# Mutating a minibinder against a YbaK domain protein

The target was a YbaK/aminoacyl-tRNA synthetase-associated domain-containing protein from Sphingomonadales.

Target sequence: MTEDELYAEFAKAGIATETIEHPPVYTVDQSTAIHDALPAAHTKNLFLKDKHKRLWLIVLPSDRRADLKAFAELLGAGKFSFGKADEMEQVLGVSPGSVTPLAIANTTPGEVSLVFDAAFAGADRIAVHPLRNTATVAMPFAALVTWLEARGHAVRTVALP

Starting binder: GLKMFRVTMISKKGDIKLTNHIPYDEDLTAETMLKNIVNPESVEFLKREGNKEYFDVLKDGIEYHAVEEVVAEL

Modelled complex:
Amino acid sequence: MTEDELYAEFAKAGIATETIEHPPVYTVDQSTAIHDALPAAHTKNLFLKDKHKRLWLIVLPSDRRADLKAFAELLGAGKFSFGKADEMEQVLGVSPGSVTPLAIANTTPGEVSLVFDAAFAGADRIAVHPLRNTATVAMPFAALVTWLEARGHAVRTVALP
Amino acid sequence: GLKMFRVTMISKKGDIKLTNHIPYDEDLTAETMLKNIVNPESVEFLKREGNKEYFDVLKDGIEYHAVEEVVAEL
């Protein structure tokens, strides 16, 4: 799936999107400029593997600290470790730094367990990478969830600790 | 029918590039659609070249060069 195909699919579903172009983000100042120009709930995307070799994508607000032990306990998962770059490329079809819930569309249903923090349900828009780390796209959270579910993917939304 | 419009806005200083992809019906002018989507402080039509319409846009105190075009039939 290409980025242009992604925008066309959203438009067919009645979903408007707003995208900002930017260099790869390496600093807080770069991140702040993006957040100011694109008001939305910006995301931190954790591609994880548990000790049972199950794959997870956990999406939380960008300003939140991740507690992987607490996440594993809440989700009934084995102990988490970070997924490797080659696993990201093979399973999600993205490079490191470009991990996004949109990449779930490149997976077989059930291959990756997708979890969003409940804070996104209260936001007007969620902001994620459009399969590359040189842009960020904002869209309504409920629209993103509906689009993923229409493609056969289960989506969990939970209050992450 | 339904079409996909693309509104590309580049700040006059060149440091901000925003692109909106919008599903929309044909009943409104490009200028009206831009006003509805962007909710700008001001919009000035500059020219039409083919399927592209060009505007100057003021939004949140920032001046942009804007281009609106139909990019797909849906």

All structures and changes in binding described here were predicted by computer, not measured.

## Step 1: H21S

Binder H21, in the second strand, rested against target Y7 and formed a backbone hydrogen bond with target T17. With serine in its place, predicted binding was greatly reduced, and the starting design was kept.

The backbone bond survived, but the Y7 contact disappeared. Binder M4 also left target Y7 and A8, and binder P23 left target A11. Gains elsewhere, including a salt bridge from binder K17 to target E21, did not compensate. Serine was probably too small to fill the histidine's space beside the target helix.

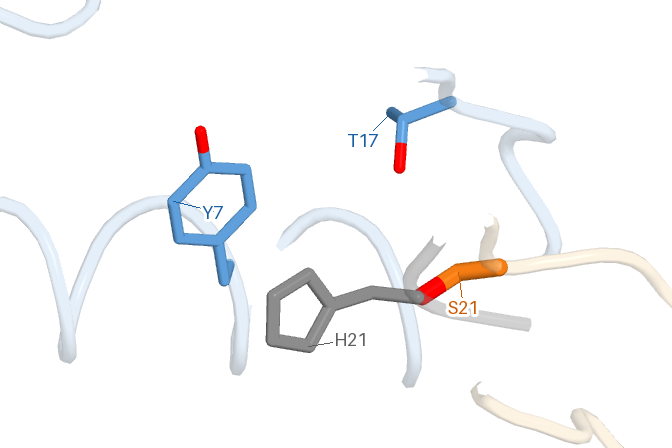
H21S near target Y7 and T17, with the old side chain in gray, the new one in orange and target residues in blue. Here and below, any dashes link polar atoms that lie close in one sampled model; the text counts only contacts that most of the models share.

## Step 2: L18A + N20Q

On the same binder strand, L18 lay against target E18 and I20, while N20 touched target E18. The double mutant ranked far worse and was dropped.

Q20 still reached E18, but A18 only grazed target T19 and I20. Binder M4 and P23 lost the same helix contacts as in step 1. Removing leucine's hydrophobic cover from I20 was a plausible cause, although the two mutations could not be separated.

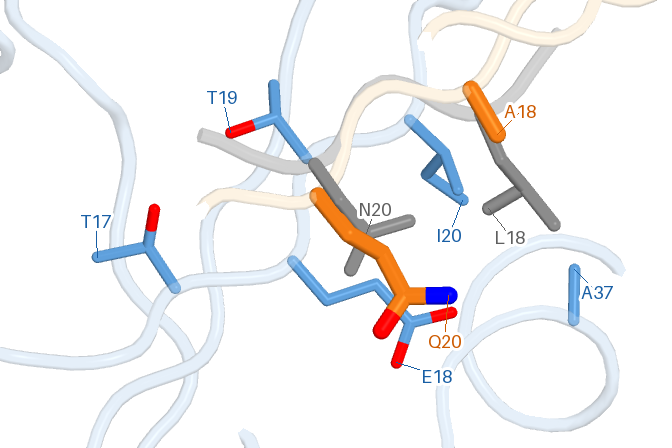
L18A + N20Q beside target E18, T19 and I20.

## Step 3: H21M + L74K

These mutations replaced binder H21, the neighbor of target Y7, and the binder's C-terminal L74, which sat against target A11 and K12. The modelled interaction got weaker, so neither was carried forward.

M21 held the backbone bond to target T17 without touching Y7, and K74 found no lasting partner. Binder L2 and E73 picked up target K12 and A11, respectively, while binder M4 and P23 again lost helix contacts. Either mutation could have been responsible, since each removed a contact with that helix.

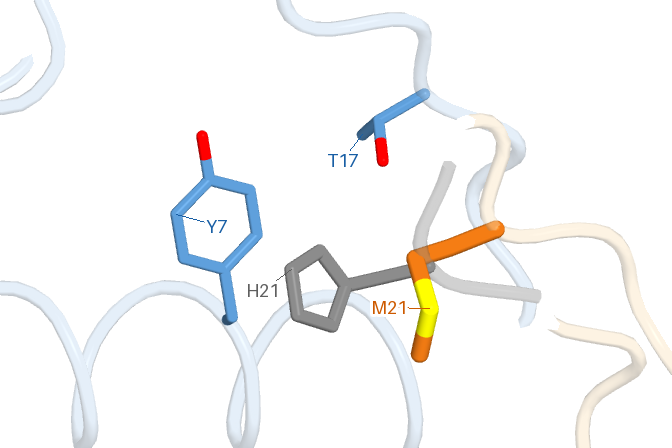
H21M shown with target Y7 and T17.

## Step 4: L2I + H21T

Binder L2, in the N-terminal loop, only brushed target A11, whereas binder H21 engaged target Y7 and T17. Predicted affinity was much lower with this pair, leaving the starting design in place.

The binder shifted on the target. I2 made no consistent contact, and T21 kept only the backbone bond. The other contact changes matched those of H21S, suggesting that the short side chain at position 21 mattered more than the mutation at position 2.

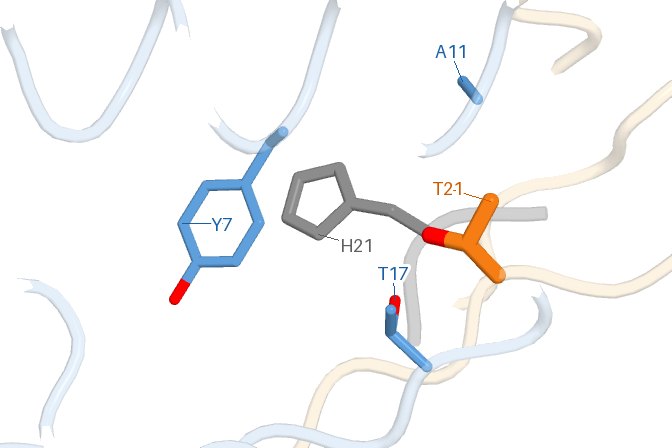
H21T near target Y7, A11 and T17.

## Step 5: Y24L + V57I

Neither Y24, in the binder's second strand, nor V57, in its fourth, was in regular contact with the target. Together, the mutations improved predicted binding, and this variant became the best design so far.

L24 and I57 also stayed off the interface, and the only contact change was that binder M4 left target Y7. The contacts therefore did not explain the gain. One or both aliphatic side chains may have suited the binder's own packing better.

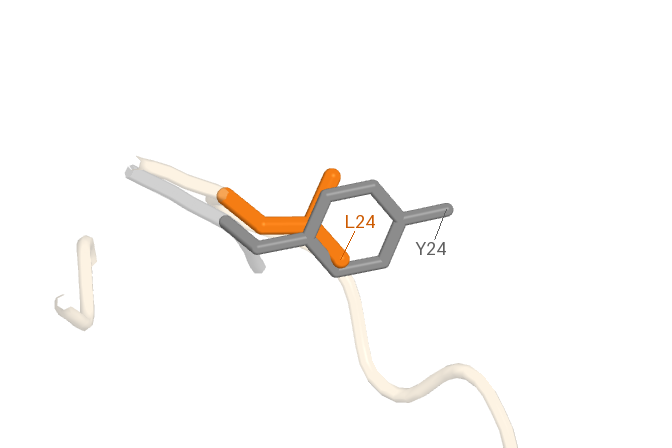
Y24L, with no target residue close enough to be drawn.

## Step 6: H21M

In the new background, binder H21 still met target Y7 and bonded to the backbone of T17. Methionine, now introduced alone, ranked far worse than the best design so far and was discarded.

The backbone bond persisted without the Y7 contact. Binder M4, L18 and P23 also separated from target A8, E18 and A11, respectively. A long, flexible, nonpolar side chain apparently could not substitute for histidine's compact ring.

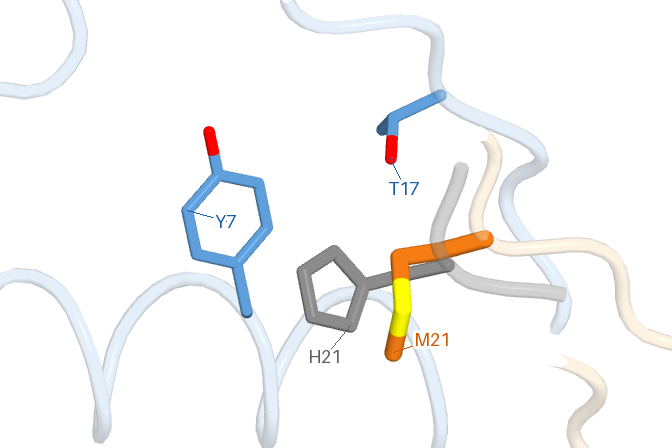
H21M alongside target Y7 and T17.

## Step 7: H21Y

Tyrosine offered a different aromatic ring where binder H21 leaned on target Y7. This was predicted to impair binding severely, and histidine stayed.

Y21 preserved both the Y7 contact and the backbone bond to target T17, yet the surrounding losses were those of step 6. Reaching Y7 was evidently not enough. The position seemed to depend on histidine's particular size or polarity, with the larger ring perhaps unsettling its neighbors.

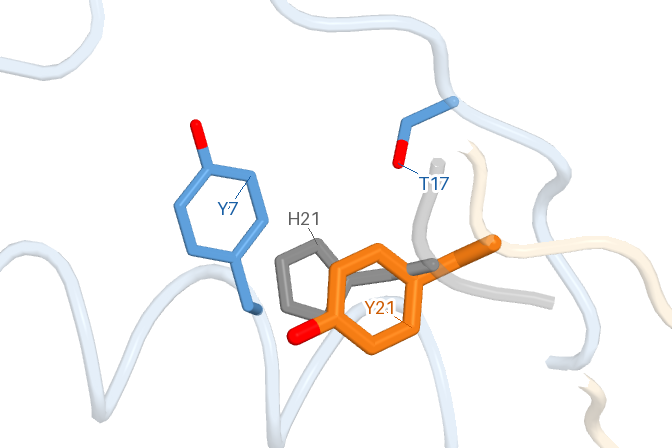
H21Y next to target Y7 and T17.

## Step 8: H65F

Binder H65 lay in the fifth strand and had no persistent partner on the target. The modelled interaction became much weaker with phenylalanine, so the mutation was not kept.

F65 did not engage the target either. However, binder L74 moved from target A11 and K12 to D4, while binder L2 reached target K12 and binder M4 regained target Y7. The effect was probably indirect, with altered packing in the binder displacing its C-terminus.

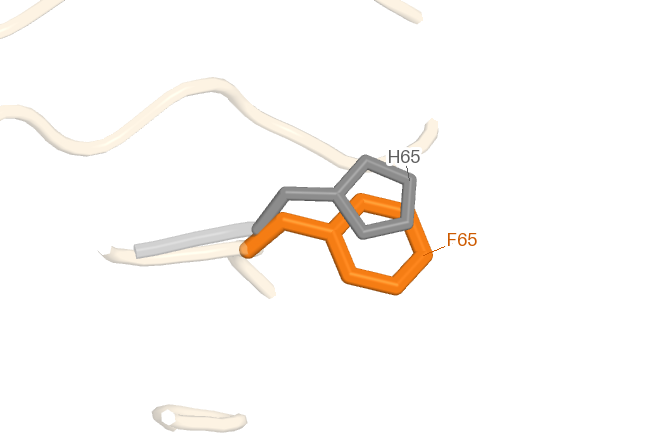
H65F, with no target residue near enough to appear.

## Step 9: T19G + H21T

Binder T19 and H21 formed backbone hydrogen bonds with target T19 and T17, pairing the two proteins strand to strand, and H21 also touched target Y7. Mutating both greatly reduced predicted binding, and the best design so far was unchanged.

No reliable bound arrangement emerged, so new contacts could not be assigned. Glycine favors strands poorly and may have loosened the pairing, on top of the loss of histidine. Its individual effect remained unknown.

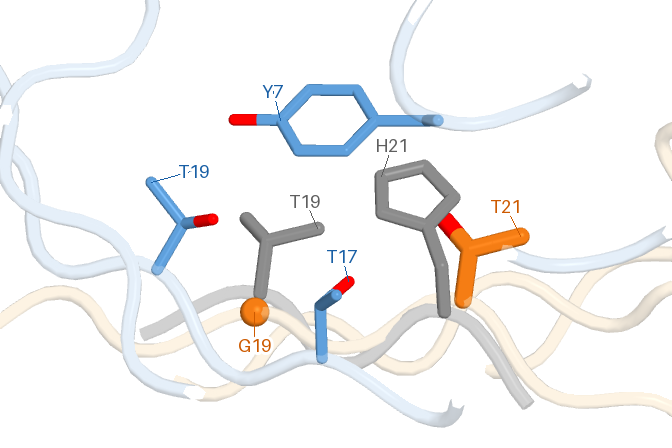
T19G + H21T laid onto the earlier design's pose, with target Y7, T17 and T19.

## Step 10: N20S + P40A

Binder N20 touched target E18 from the pairing strand, while binder P40 sat in a loop without engaging the target. This variant ranked better, and both mutations joined Y24L + V57I in the best design so far.

S20 made only glancing contact with target T17 and E18, and A40 remained off the interface, so no added contact accounted for the gain. Serine may have fitted the strand better than asparagine, or alanine may have relaxed the loop. Neither was tested alone.

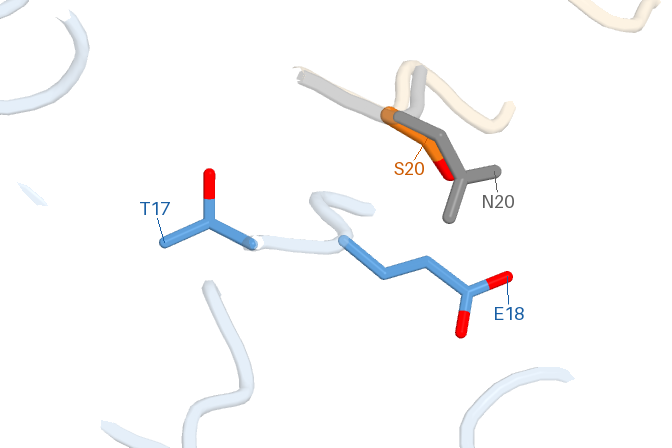
N20S near target T17 and E18.

## Step 11: K17R + I22V

Binder K17 lay against target E21 and hydrogen-bonded to its backbone, while binder I22 lightly touched target A16. Predicted affinity was lower for the double mutant, which was set aside.

R17 kept the same interactions with E21, and V22 made firmer contact with A16. These contacts did not explain the decline, but they showed that conserving a charge and tightening a contact need not improve a prediction.

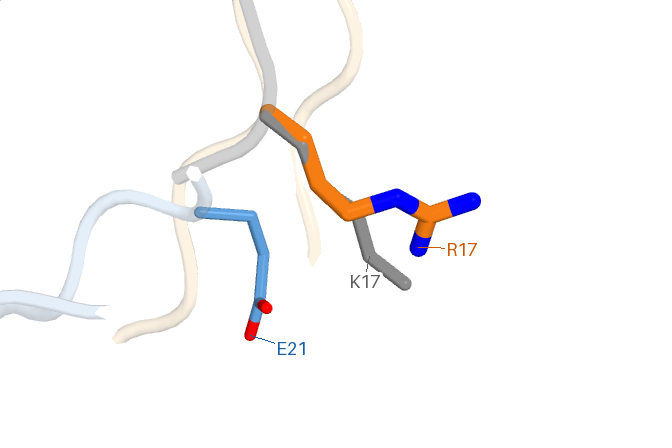
K17R beside target E21.

## Step 12: H21I

Isoleucine, a hydrophobic residue that favors strands, replaced binder H21 at its contact with target Y7 and T17. The design ranked far worse, and H21 was retained.

I21 maintained the backbone bond but missed Y7, and binder M4 came away from target A8. As with the other replacements, a fit specific to histidine seemed to matter more than hydrophobicity or strand preference.

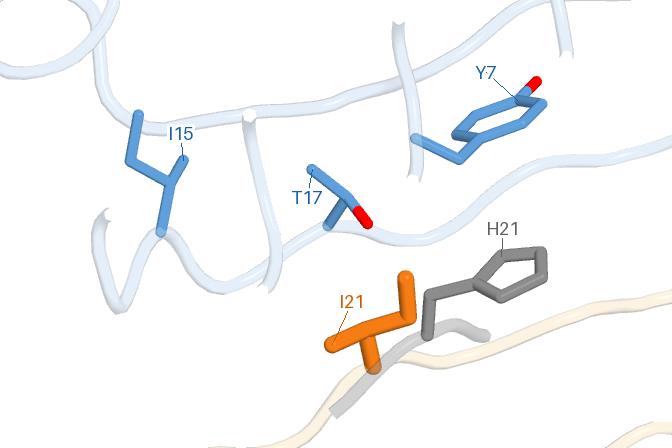
H21I with target Y7, I15 and T17.

## Step 13: L18M + S20R

Binder L18 covered target E18 and I20, and binder S20 skimmed target T17 and E18. Lengthening both side chains made the modelled interaction much weaker, and the pair was rejected.

M18 kept I20 but lost E18. Despite its positive charge, R20 formed no salt bridge with E18 and made only marginal contact. Binder H21 gained a hydrogen bond to target T17, but binder M4 lost target A8, and binder P23 lost target A11 and I15. The longer side chains may have disturbed the strand's seating.

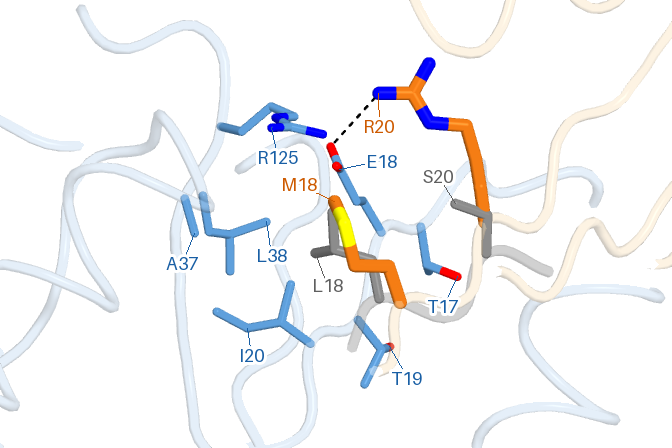
L18M + S20R with target T17, E18, T19 and I20 among the nearby residues.

## Step 14: L74K

Binder L74, which rested on target A11 and K12, was now mutated by itself. Predicted binding was sharply reduced, so leucine remained.

K74 had no stable hold on the target, and binder M4 lost target A8. Leucine probably suited the nonpolar patch formed by A11 and the hydrocarbon part of K12, whereas lysine would prefer solvent and could be repelled by K12. This mutation and H21M each cost more alone than they had together in step 3, though on different backgrounds.

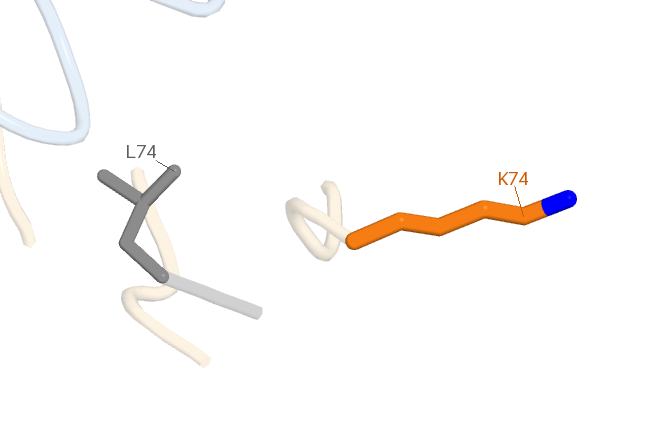
L74K with the old binder laid onto the new pose, and no target residue close enough to be drawn.

## Step 15: L2F + L18M

Binder L2 had only slight contact with target A11 and K12, while binder L18 sat against target E18 and I20. The combination was predicted to impair binding heavily and was not adopted.

F2 did not settle on the target, and M18 retained both of leucine's partners, so the contacts offered little explanation. Every variant that replaced L18 fared poorly, hinting that leucine's branched shape mattered, but each also carried another mutation.

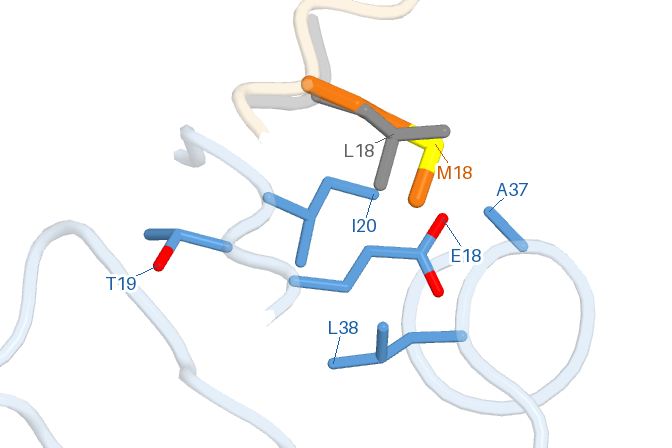
L18M near target E18, T19 and I20.

## Step 16: P23F

Binder P23 nestled against target A11, G14, I15 and A16, where the helix gave way to a loop. With phenylalanine, predicted affinity was far lower, and proline was kept.

F23 touched target A11 and K12 instead, abandoning the loop, and binder L74 lost those same helix residues. A new salt bridge between binder K59 and target E18 did not offset this. The ring was probably too bulky for proline's niche and took over the patch that L74 had used.

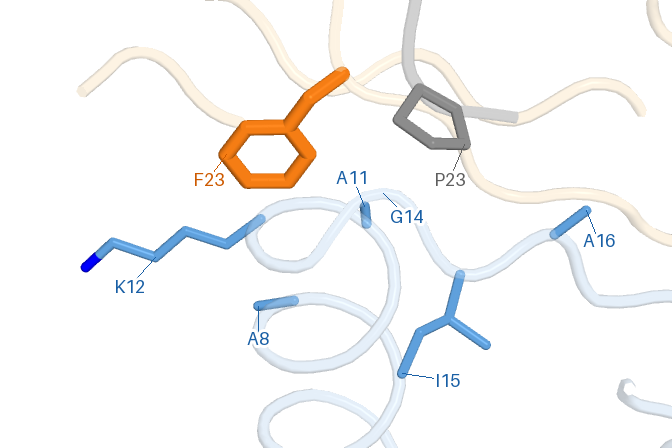
P23F with target A11, K12, G14, I15 and A16.

## Step 17: L34K

Binder L34, in the first helix, made no sustained contact with the target. The modelled interaction got stronger with lysine, and the mutation was carried forward.

K34 did not engage the target directly. Elsewhere, binder I16 gained target I20, binder V38 reached target R125, and binder K59 formed a salt bridge with target E18, which binder L18 no longer touched. Lysine may have suited the helix surface better and let neighboring parts of the binder settle closer to the target.

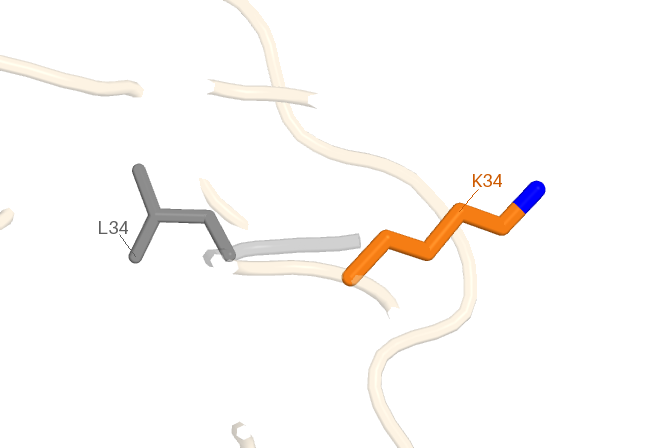
L34K, with no target residue close enough to be shown.

## The final design

The best design overall carried N20S + Y24L + L34K + P40A + V57I. It ranked far better than the starting design, and its interface was predicted with confidence.

Final binder: GLKMFRVTMISKKGDIKLTSHIPLDEDLTAETMKKNIVNAESVEFLKREGNKEYFDILKDGIEYHAVEEVVAEL

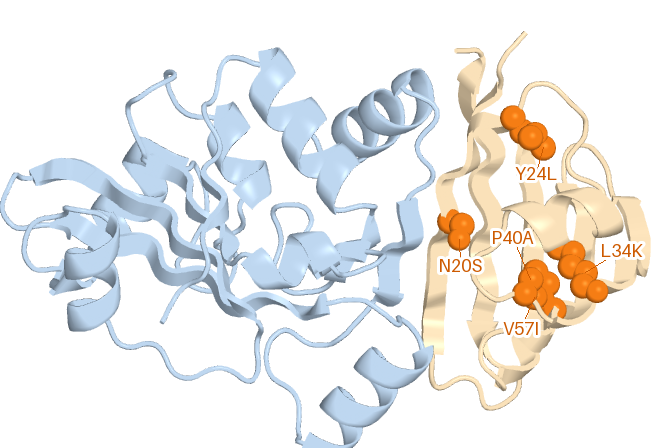
The whole final complex, with the target in pale blue, the binder in pale orange and side chains that differ from the start as orange spheres.

## What this target wants from a binder

The predictions favored a paired strand, with binder K17, T19 and H21 bonding to the backbones of target E21, T19 and T17, respectively. Histidine was preferred at position 21, beside target Y7, over every smaller, aliphatic or aromatic replacement tried. Hydrophobic binder I16 and L18 covered target I20, with leucine tentatively preferred at position 18.

At the target helix and the following loop, the predictions favored compact P23 against target A11 and G14 to A16, and nonpolar L74 against target A11 and K12. Binder M4 added contact with target A8 and A11. Around the edges, binder K59 paired its charge with target E18, while binder V38, D60 and I62 met target R125, P39 and A37, respectively, though none of these binder positions was mutated.

The computed results argued against replacing H21, or putting a bulky ring at position 23, lysine at 74 or phenylalanine at 65. With less certainty, they also disfavored glycine in the pairing strand and long side chains at position 20. Predicted gains came from keeping the central contacts intact and mutating positions at the margin of the interface or away from it.